Minibinder variants against Vibrio DNA polymerase III subunit psi

The binder covered a mostly helical surface of the psi subunit of Vibrio DNA polymerase III. The site ran from a lysine-bearing helix, across a tryptophan with arginines nearby, to the acidic C-terminal end of the chain shown. All structures were computed and all binding outcomes inferred from them, with nothing measured.

Target sequence: MSFRQQDYLQEMGIQRWILHRPQLVHGVSSQTVDLEDSCQLLIVSPVLPEGKFATLFEKVLKSFSVAADESMYIHPENLHRLGKHALKWVWFAGCQPVEGIAPRQLVSPLLSLIEGNPLHRRELWRQICAYQESDV

Starting binder, 68 residues: SRRELRRLRRELTILLRRFKAYLLIMGPEEGVPGSMSPQELRDFLAEARAQRAEIAETIRELRAAAQQ

Predicted starting complex, target first:
Amino acid sequence: MSFRQQDYLQEMGIQRWILHRPQLVHGVSSQTVDLEDSCQLLIVSPVLPEGKFATLFEKVLKSFSVAADESMYIHPENLHRLGKHALKWVWFAGCQPVEGIAPRQLVSPLLSLIEGNPLHRRELWRQICAYQESDV
Amino acid sequence: SRRELRRLRRELTILLRRFKAYLLIMGPEEGVPGSMSPQELRDFLAEARAQRAEIAETIRELRAAAQQ
């Protein structure tokens, strides 16, 4: 009974998962993530910034006056779940950029590839400076 | 003129933002290969001081000329 019941429940779980993700009949979304209005920057990357790479991330944000607590991370595979937000910046680090998320966009390799590479750091600095010049 | 003074103030603002960003992104960092060396830092600071001083002097001259 227990073994047979587990097989049935596993099969029902797969079908329930399919039914819980209806083939988007119309206007249905149960997976959106809204960001607080204080969130100015979204970093989109396959790797969450941690350790010394989080330190680099925070230094880059400070260069255009964004605090670390005004930022949020999302994996590129989850970007479609982004809901309401007031982002000023989006940073694509190690993934393909997507237009239309925020008025200002940074594109770079993974933070781990930037950290020890002065050419990648200089390219990021150049992108930031271009926006700062347009502010005046 | 007031138009020229506004332009120079914008240039100074841009310059200071570029220095801040450069130091944060490219500046010396312990254990990071290719980060700014002590000599590169001294050269950067000398260049930054020179550019800032040039703009500040021009601003001072324009203010003096406007007072006649």

Helix 1 of the starting binder supplied most of the interface. Its R10, I14 and R17 lay along target Q132 to V136, its R18, Y22 and I25 surrounded target W125, and its M26 met target P118, R121 and R122. Binder K20 and L24 reached target K62, while E29, in the following loop, formed salt bridges with target K59 and R121. Each mutant was built on the template, meaning the best design at that point, and all mutations were in the binder.

1. The L24H, P33S mutant was predicted to engage the target far more strongly than the starting design did. H24 lay against target K62 and S63, as the leucine had, and S33 gave up the proline's faint contact with target G116 and P118. Elsewhere, binder R18 settled against target W125, binder G27 made a backbone hydrogen bond to target K59, and binder E40 reached target P118. Removing the proline may have let the loop reseat, although neither mutation was tested alone. This mutant became the template.

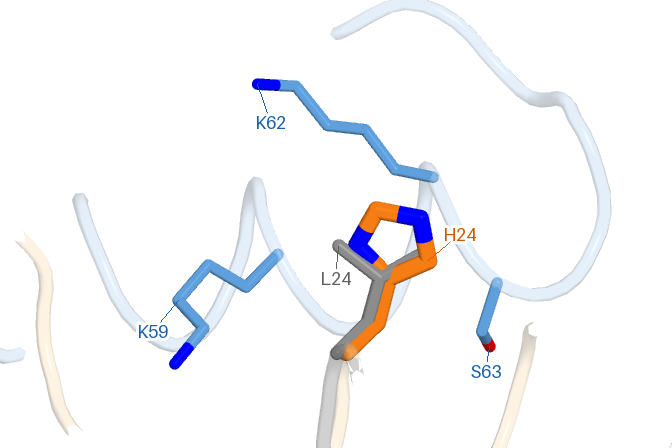
L24H beside target K59, K62 and S63, with the old side chain in gray, the new one in orange and target residues in blue. Dashes in these pictures mark polar contacts in a single prediction; some don't hold up in repeat predictions, and the text doesn't count them.

2. In the Y22T, E47Y mutant, predicted recognition of the target was far poorer. T22 hydrogen-bonded to target W125 where the tyrosine had packed against it, and Y47 on helix 2 turned a marginal contact with target R122 into packing and a hydrogen bond. However, binder R18 and I25 lost their backbone hydrogen bonds to target W125 and R121. The new polar contacts may have been a poor trade for the aromatic ring at 22. The template was kept.

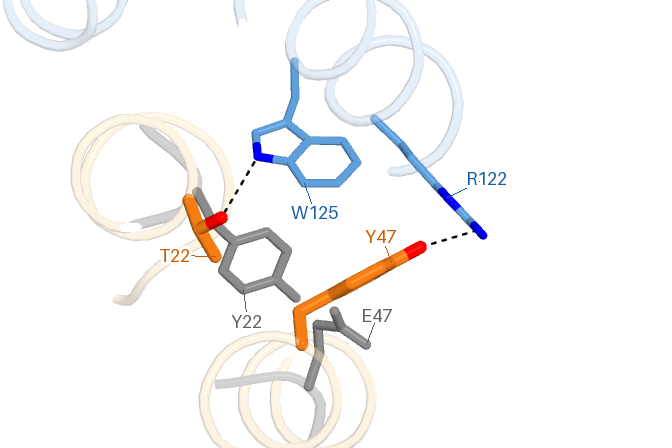
Y22T and E47Y with target R122 and W125.

3. The binder was changed by T13I and Y22M, and what followed for modelled binding was impairment. I13 still touched target V136 and M22 still touched target W125, but binder M26 shifted from target P118 toward W125, and binder G27 lost its bond to target K59. A flexible methionine perhaps supported the tryptophan less well than a flat ring. Neither mutation was carried forward.

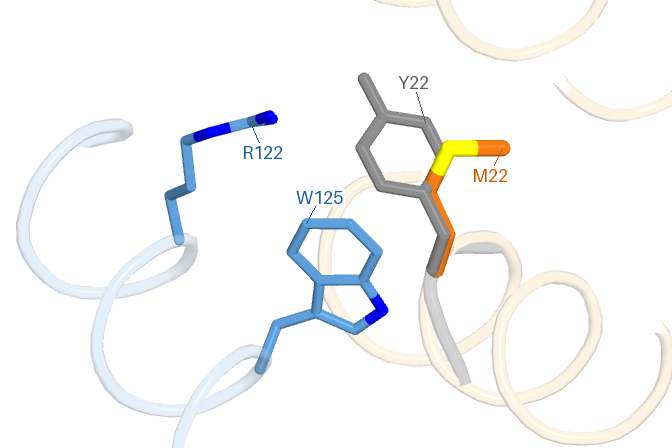
Y22M with target R122 and W125.

4. For the T13D, R17M mutant, the interface was computed to bind far worse. On helix 1, D13 nearly lost the threonine's contact with target V136, while M17 kept the arginine's contact with target Q132 and added V136. Adding a negative charge and removing a positive one plausibly suited the target's acidic end poorly. The template stood.

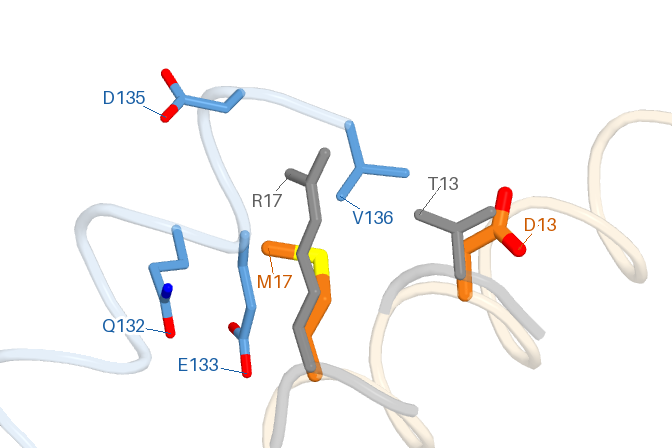
R17M and T13D with target Q132, E133, D135 and V136.

5. With Y22E and E29R, affinity for the target was expected to decrease sharply. The binder could not be placed reliably, so its new contacts were unknown. In the template, Y22 had covered target W125 and E29 had paired with target K59 and R121. A carboxylate against the tryptophan and an arginine among positive charges could each have been unfavorable. Both were dropped.

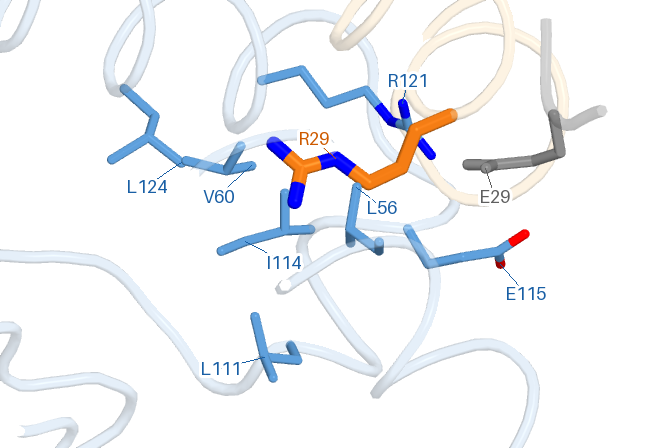
E29R, with the mutant laid onto the template's pose, among target L56, V60, E115 and R121.

6. The T13F, A21F mutant was predicted to engage the target far less strongly than the template did, and its position was uncertain. Binder T13 had rested on target V136, and binder A21 had only grazed target S63, W125 and Q132. The alanine's light contacts may have marked a tight space under helix 1, too small for a phenyl ring. The template was unchanged.

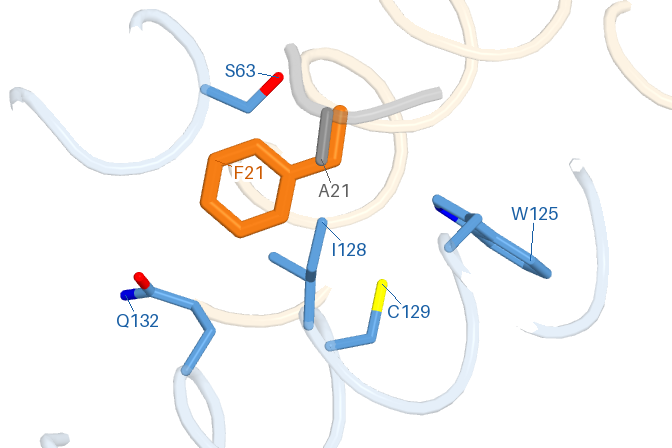
A21F with target S63, W125, I128, C129 and Q132.

7. In the R10I, R18I mutant, modelled recognition was far poorer, and no dependable complex emerged. Binder R10 had hydrogen-bonded to the backbone of target V136. Binder R18 had lain across target W125 and C129 and formed a salt bridge with target E133. Isoleucine offered neither the reach nor the charge of arginine, which may have mattered at either site. The mutant was set aside.

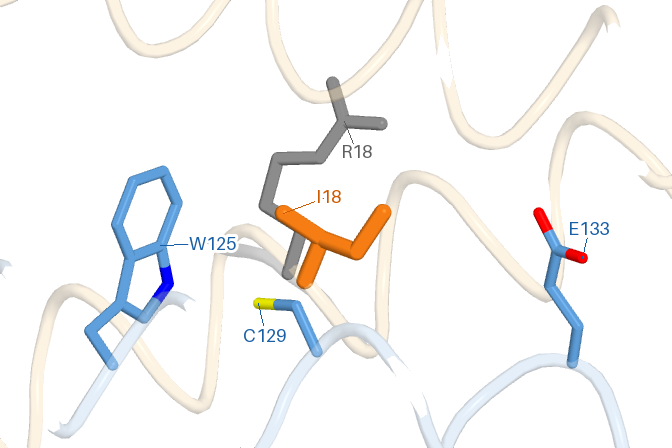
R18I with target W125, C129 and E133.

8. The mutations H24Y and I25L were made, and the predicted consequence was a large impairment of binding. No trustworthy placement remained to explain it. Binder H24 had contacted target K62 and S63, while binder I25 had nestled among target S63, R121 and W125. Either the larger ring or the altered branching could have disturbed the end of helix 1. The template was retained.

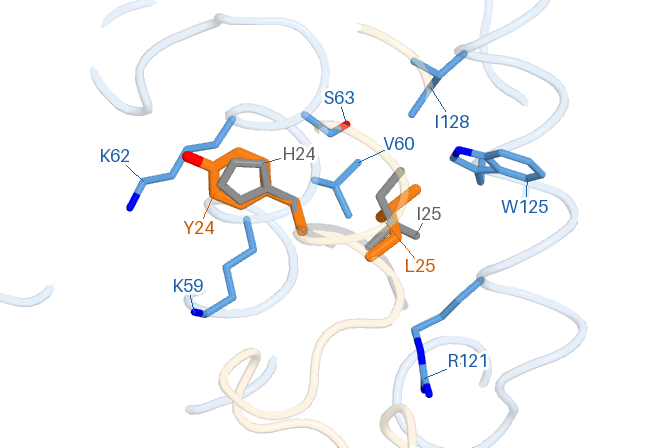
I25L and H24Y with target K62, S63, R121 and W125 and their neighbors.

9. For the R17P, E29Q mutant, the interface was predicted to bind about as well as before. P17 kept only a trace of the arginine's contact with target Q132. Q29 exchanged the salt bridges for packing against target L56 and K59 and removed a negative charge near target E115, while binder V32 reached target K52. The salt bridges thus appeared dispensable, although a gain at 29 could have masked the usual cost of proline in a helix. The template stayed.

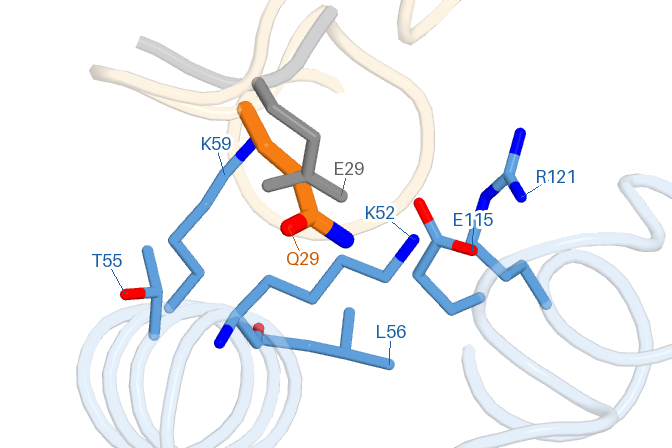
E29Q with target K52, L56, K59, E115 and R121.

10. With R10E and A21L, predicted affinity fell steeply. E10 lost the arginine's hold on target V136 and brought negative charge toward the acidic end. L21 pressed against target S63, W125 and I128, but binder K20, H24 and I25 lost contact with target S65, K62 and S63, respectively. This suggested that the leucine propped helix 1 away from the surface. Neither mutation was kept.

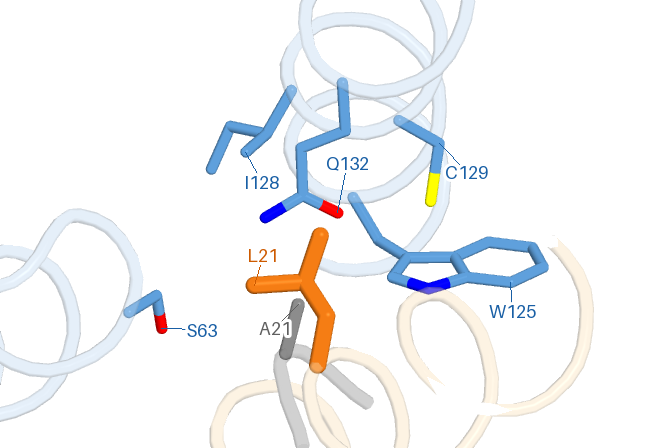
A21L with target S63, W125, I128, C129 and Q132.

11. The T13L, A21Q mutant engaged the target far less strongly than the template in the prediction. L13 lost the threonine's contact with target V136, and Q21 leaned on target S63 and I128. Phenylalanine, leucine and glutamine at 21 had now all accompanied large losses, pointing to size as the difficulty, though each came with a second mutation. The template stood.

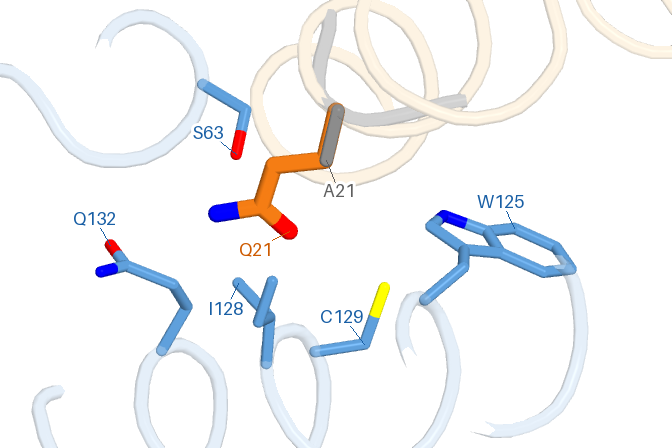
A21Q with target S63, W125, I128, C129 and Q132.

12. In the I14H, E40R mutant, computed recognition was essentially intact. H14 kept the isoleucine's contact with target E133 but not with V136. R40, on helix 2, stayed on target P118 and also met target R121, where added packing may have offset charge repulsion. Binder E29 gained packing against target K59. With no clear advantage, the mutant was not adopted.

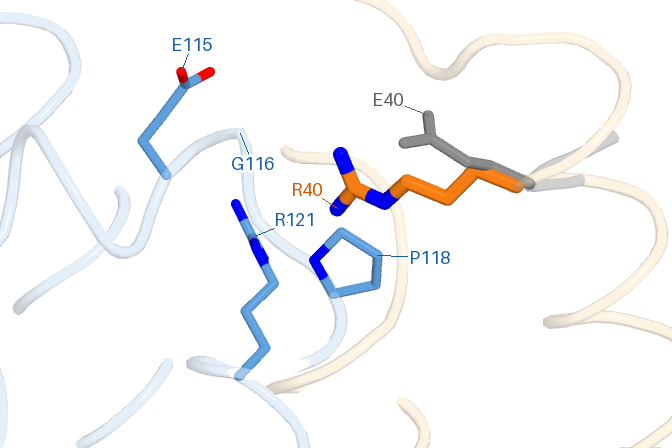
E40R with target E115, G116, P118 and R121.

13. The binder was changed by R17K and Q51R, and a large impairment of predicted binding followed. K17 retained the contact with target Q132 and added V136, while R51 on helix 2 lost the glutamine's glancing contact with target W125. Binder R18 no longer packed against target W125, and binder G27 and E40 lost their links to target K59 and P118. The small local changes did not explain this wider loosening. The template was kept.

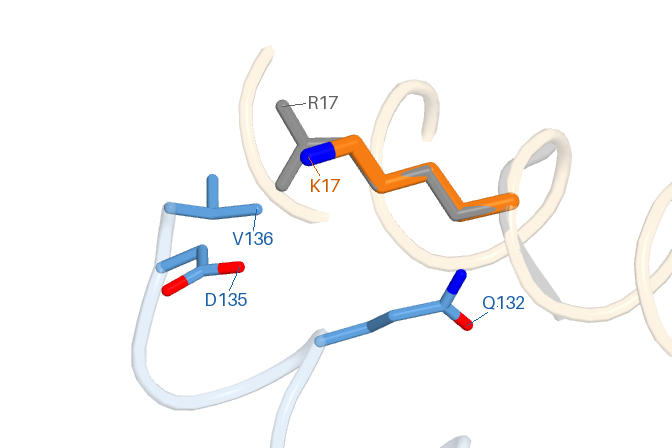
R17K with target Q132, D135 and V136.

14. For the R17W, R18M mutant, the interface was modelled to bind far worse, with no reliable arrangement of the chains. Binder R17 had touched target Q132, and binder R18 had engaged target W125, C129 and E133. Removing two positive charges near the acidic end was one possible cause, and the tryptophan's bulk another. Both mutations were discarded.

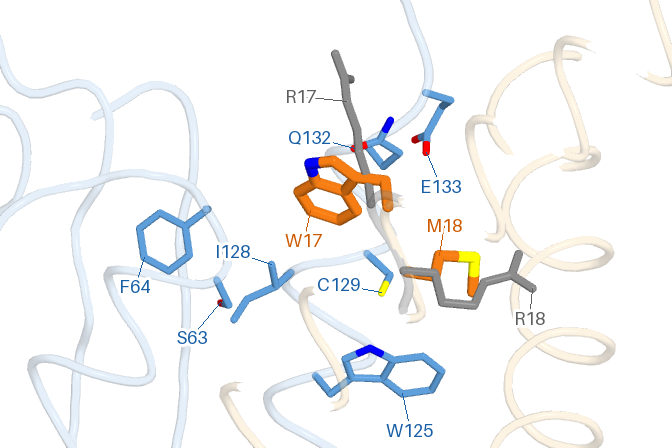
R17W and R18M with target residues including W125, C129, Q132 and E133.

15. With Y22I and E29Q, affinity was expected to drop greatly. The binder's placement was unresolved, leaving only the old contacts as a guide: binder Y22 on target W125, and binder E29 between target K59 and R121. Because E29Q had been tolerated in mutant 9, loss of the aromatic ring was the likelier cause. The template remained.

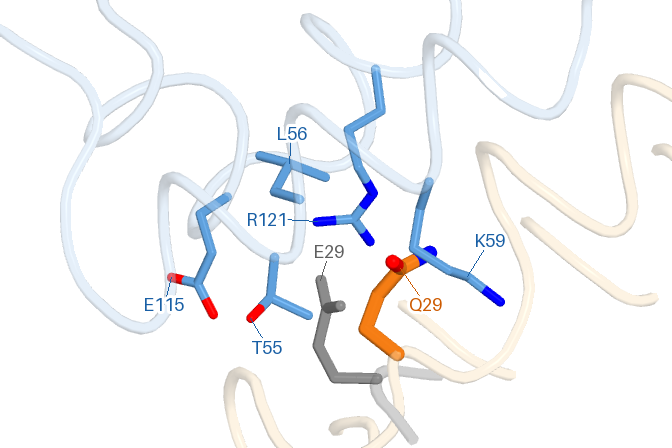
E29Q with target T55, L56, K59, E115 and R121.

16. The I14V, Y22V mutant was computed to engage the target far less strongly than the template did, and gave no credible complex. The valines offered less surface where binder I14 had met target E133 and V136 and binder Y22 had met target W125. Position 14 had accepted histidine, whereas every replacement of Y22 had accompanied a loss, again implicating the tyrosine. The mutant was dropped.

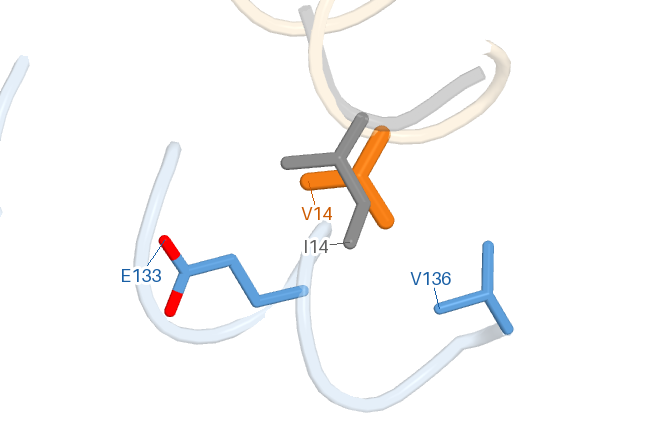
I14V with target E133 and V136.

17. In the H24L, E29L mutant, predicted recognition was better. L24 kept the histidine's contacts with target K62 and S63 and added K59. L29 gave up the salt bridges to lie against target L56 and E115. Binder K20 moved its hydrogen bond from target S65 to the backbone of target K62, and binder G27 lost its bond to target K59. Nonpolar packing and relief of repulsion from target E115 may have outweighed the lost polar contacts, though the two leucines' contributions were not separated. This mutant became the template.

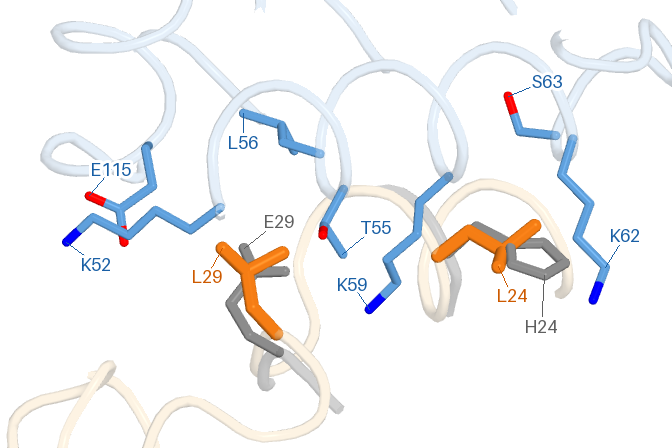
E29L and H24L with target L56, K59, K62, S63 and E115.

18. The mutations R10N and I25V were made, with about no net effect on modelled binding. N10 still touched target V136 but lacked the arginine's hydrogen bond. V25 stayed against target V60, R121 and W125, losing target S63 and the backbone bond to target R121. Binder T13 left target V136, and binder K20 lost its bond to target K62. The remaining nonpolar packing apparently sufficed. The template was retained.

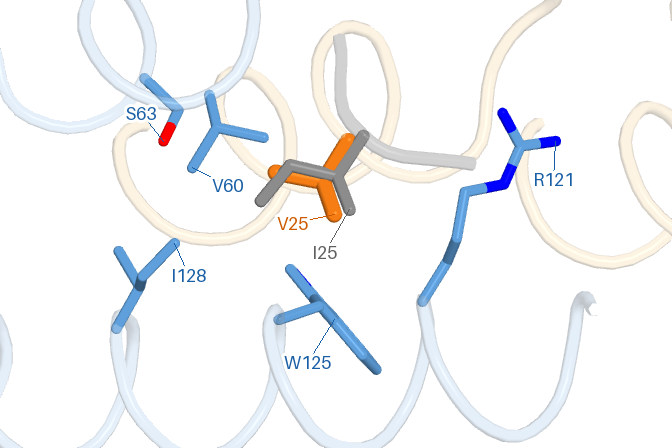
I25V with target V60, S63, R121, W125 and I128.

The best design overall was mutant 17, which had a confidently modelled interface and was predicted to bind far better than the start. Since position 24 had returned to leucine, it differed from the start only by E29L and P33S.

Final binder: SRRELRRLRRELTILLRRFKAYLLIMGPLEGVSGSMSPQELRDFLAEARAQRAEIAETIRELRAAAQQ

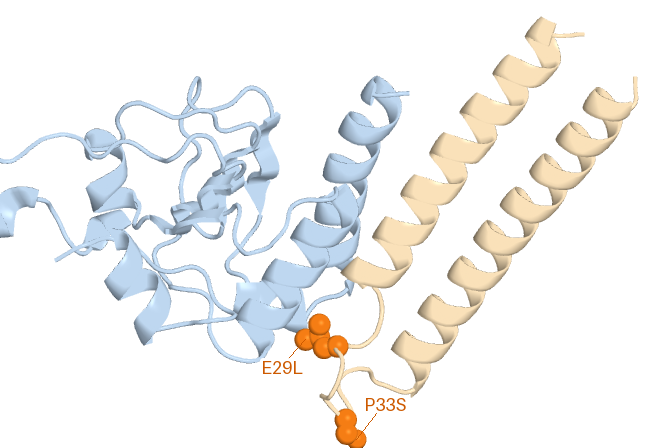
The whole final complex, with the target in pale blue, the binder in pale orange and the side chains of E29L and P33S as orange spheres.

The predictions favored a binder helix seated closely over target W125, although paired mutations made each positional preference an inference. At the center, they favored an aromatic tyrosine at binder position 22, a small alanine at 21, a long, positive arginine at 18, and a beta-branched isoleucine or valine at 25. Toward target L56 and K59, the preferred combination was leucine at binder positions 24 and 29, with serine at loop position 33. Binder positions 10, 14, 17 and 40 each tolerated a substitution in one pairing, whereas every mutant that replaced T13 fared worse. The predictions argued against enlarging binder position 21, removing the ring at 22, replacing R18 with a nonpolar residue, and bringing negative charge toward the target's acidic end.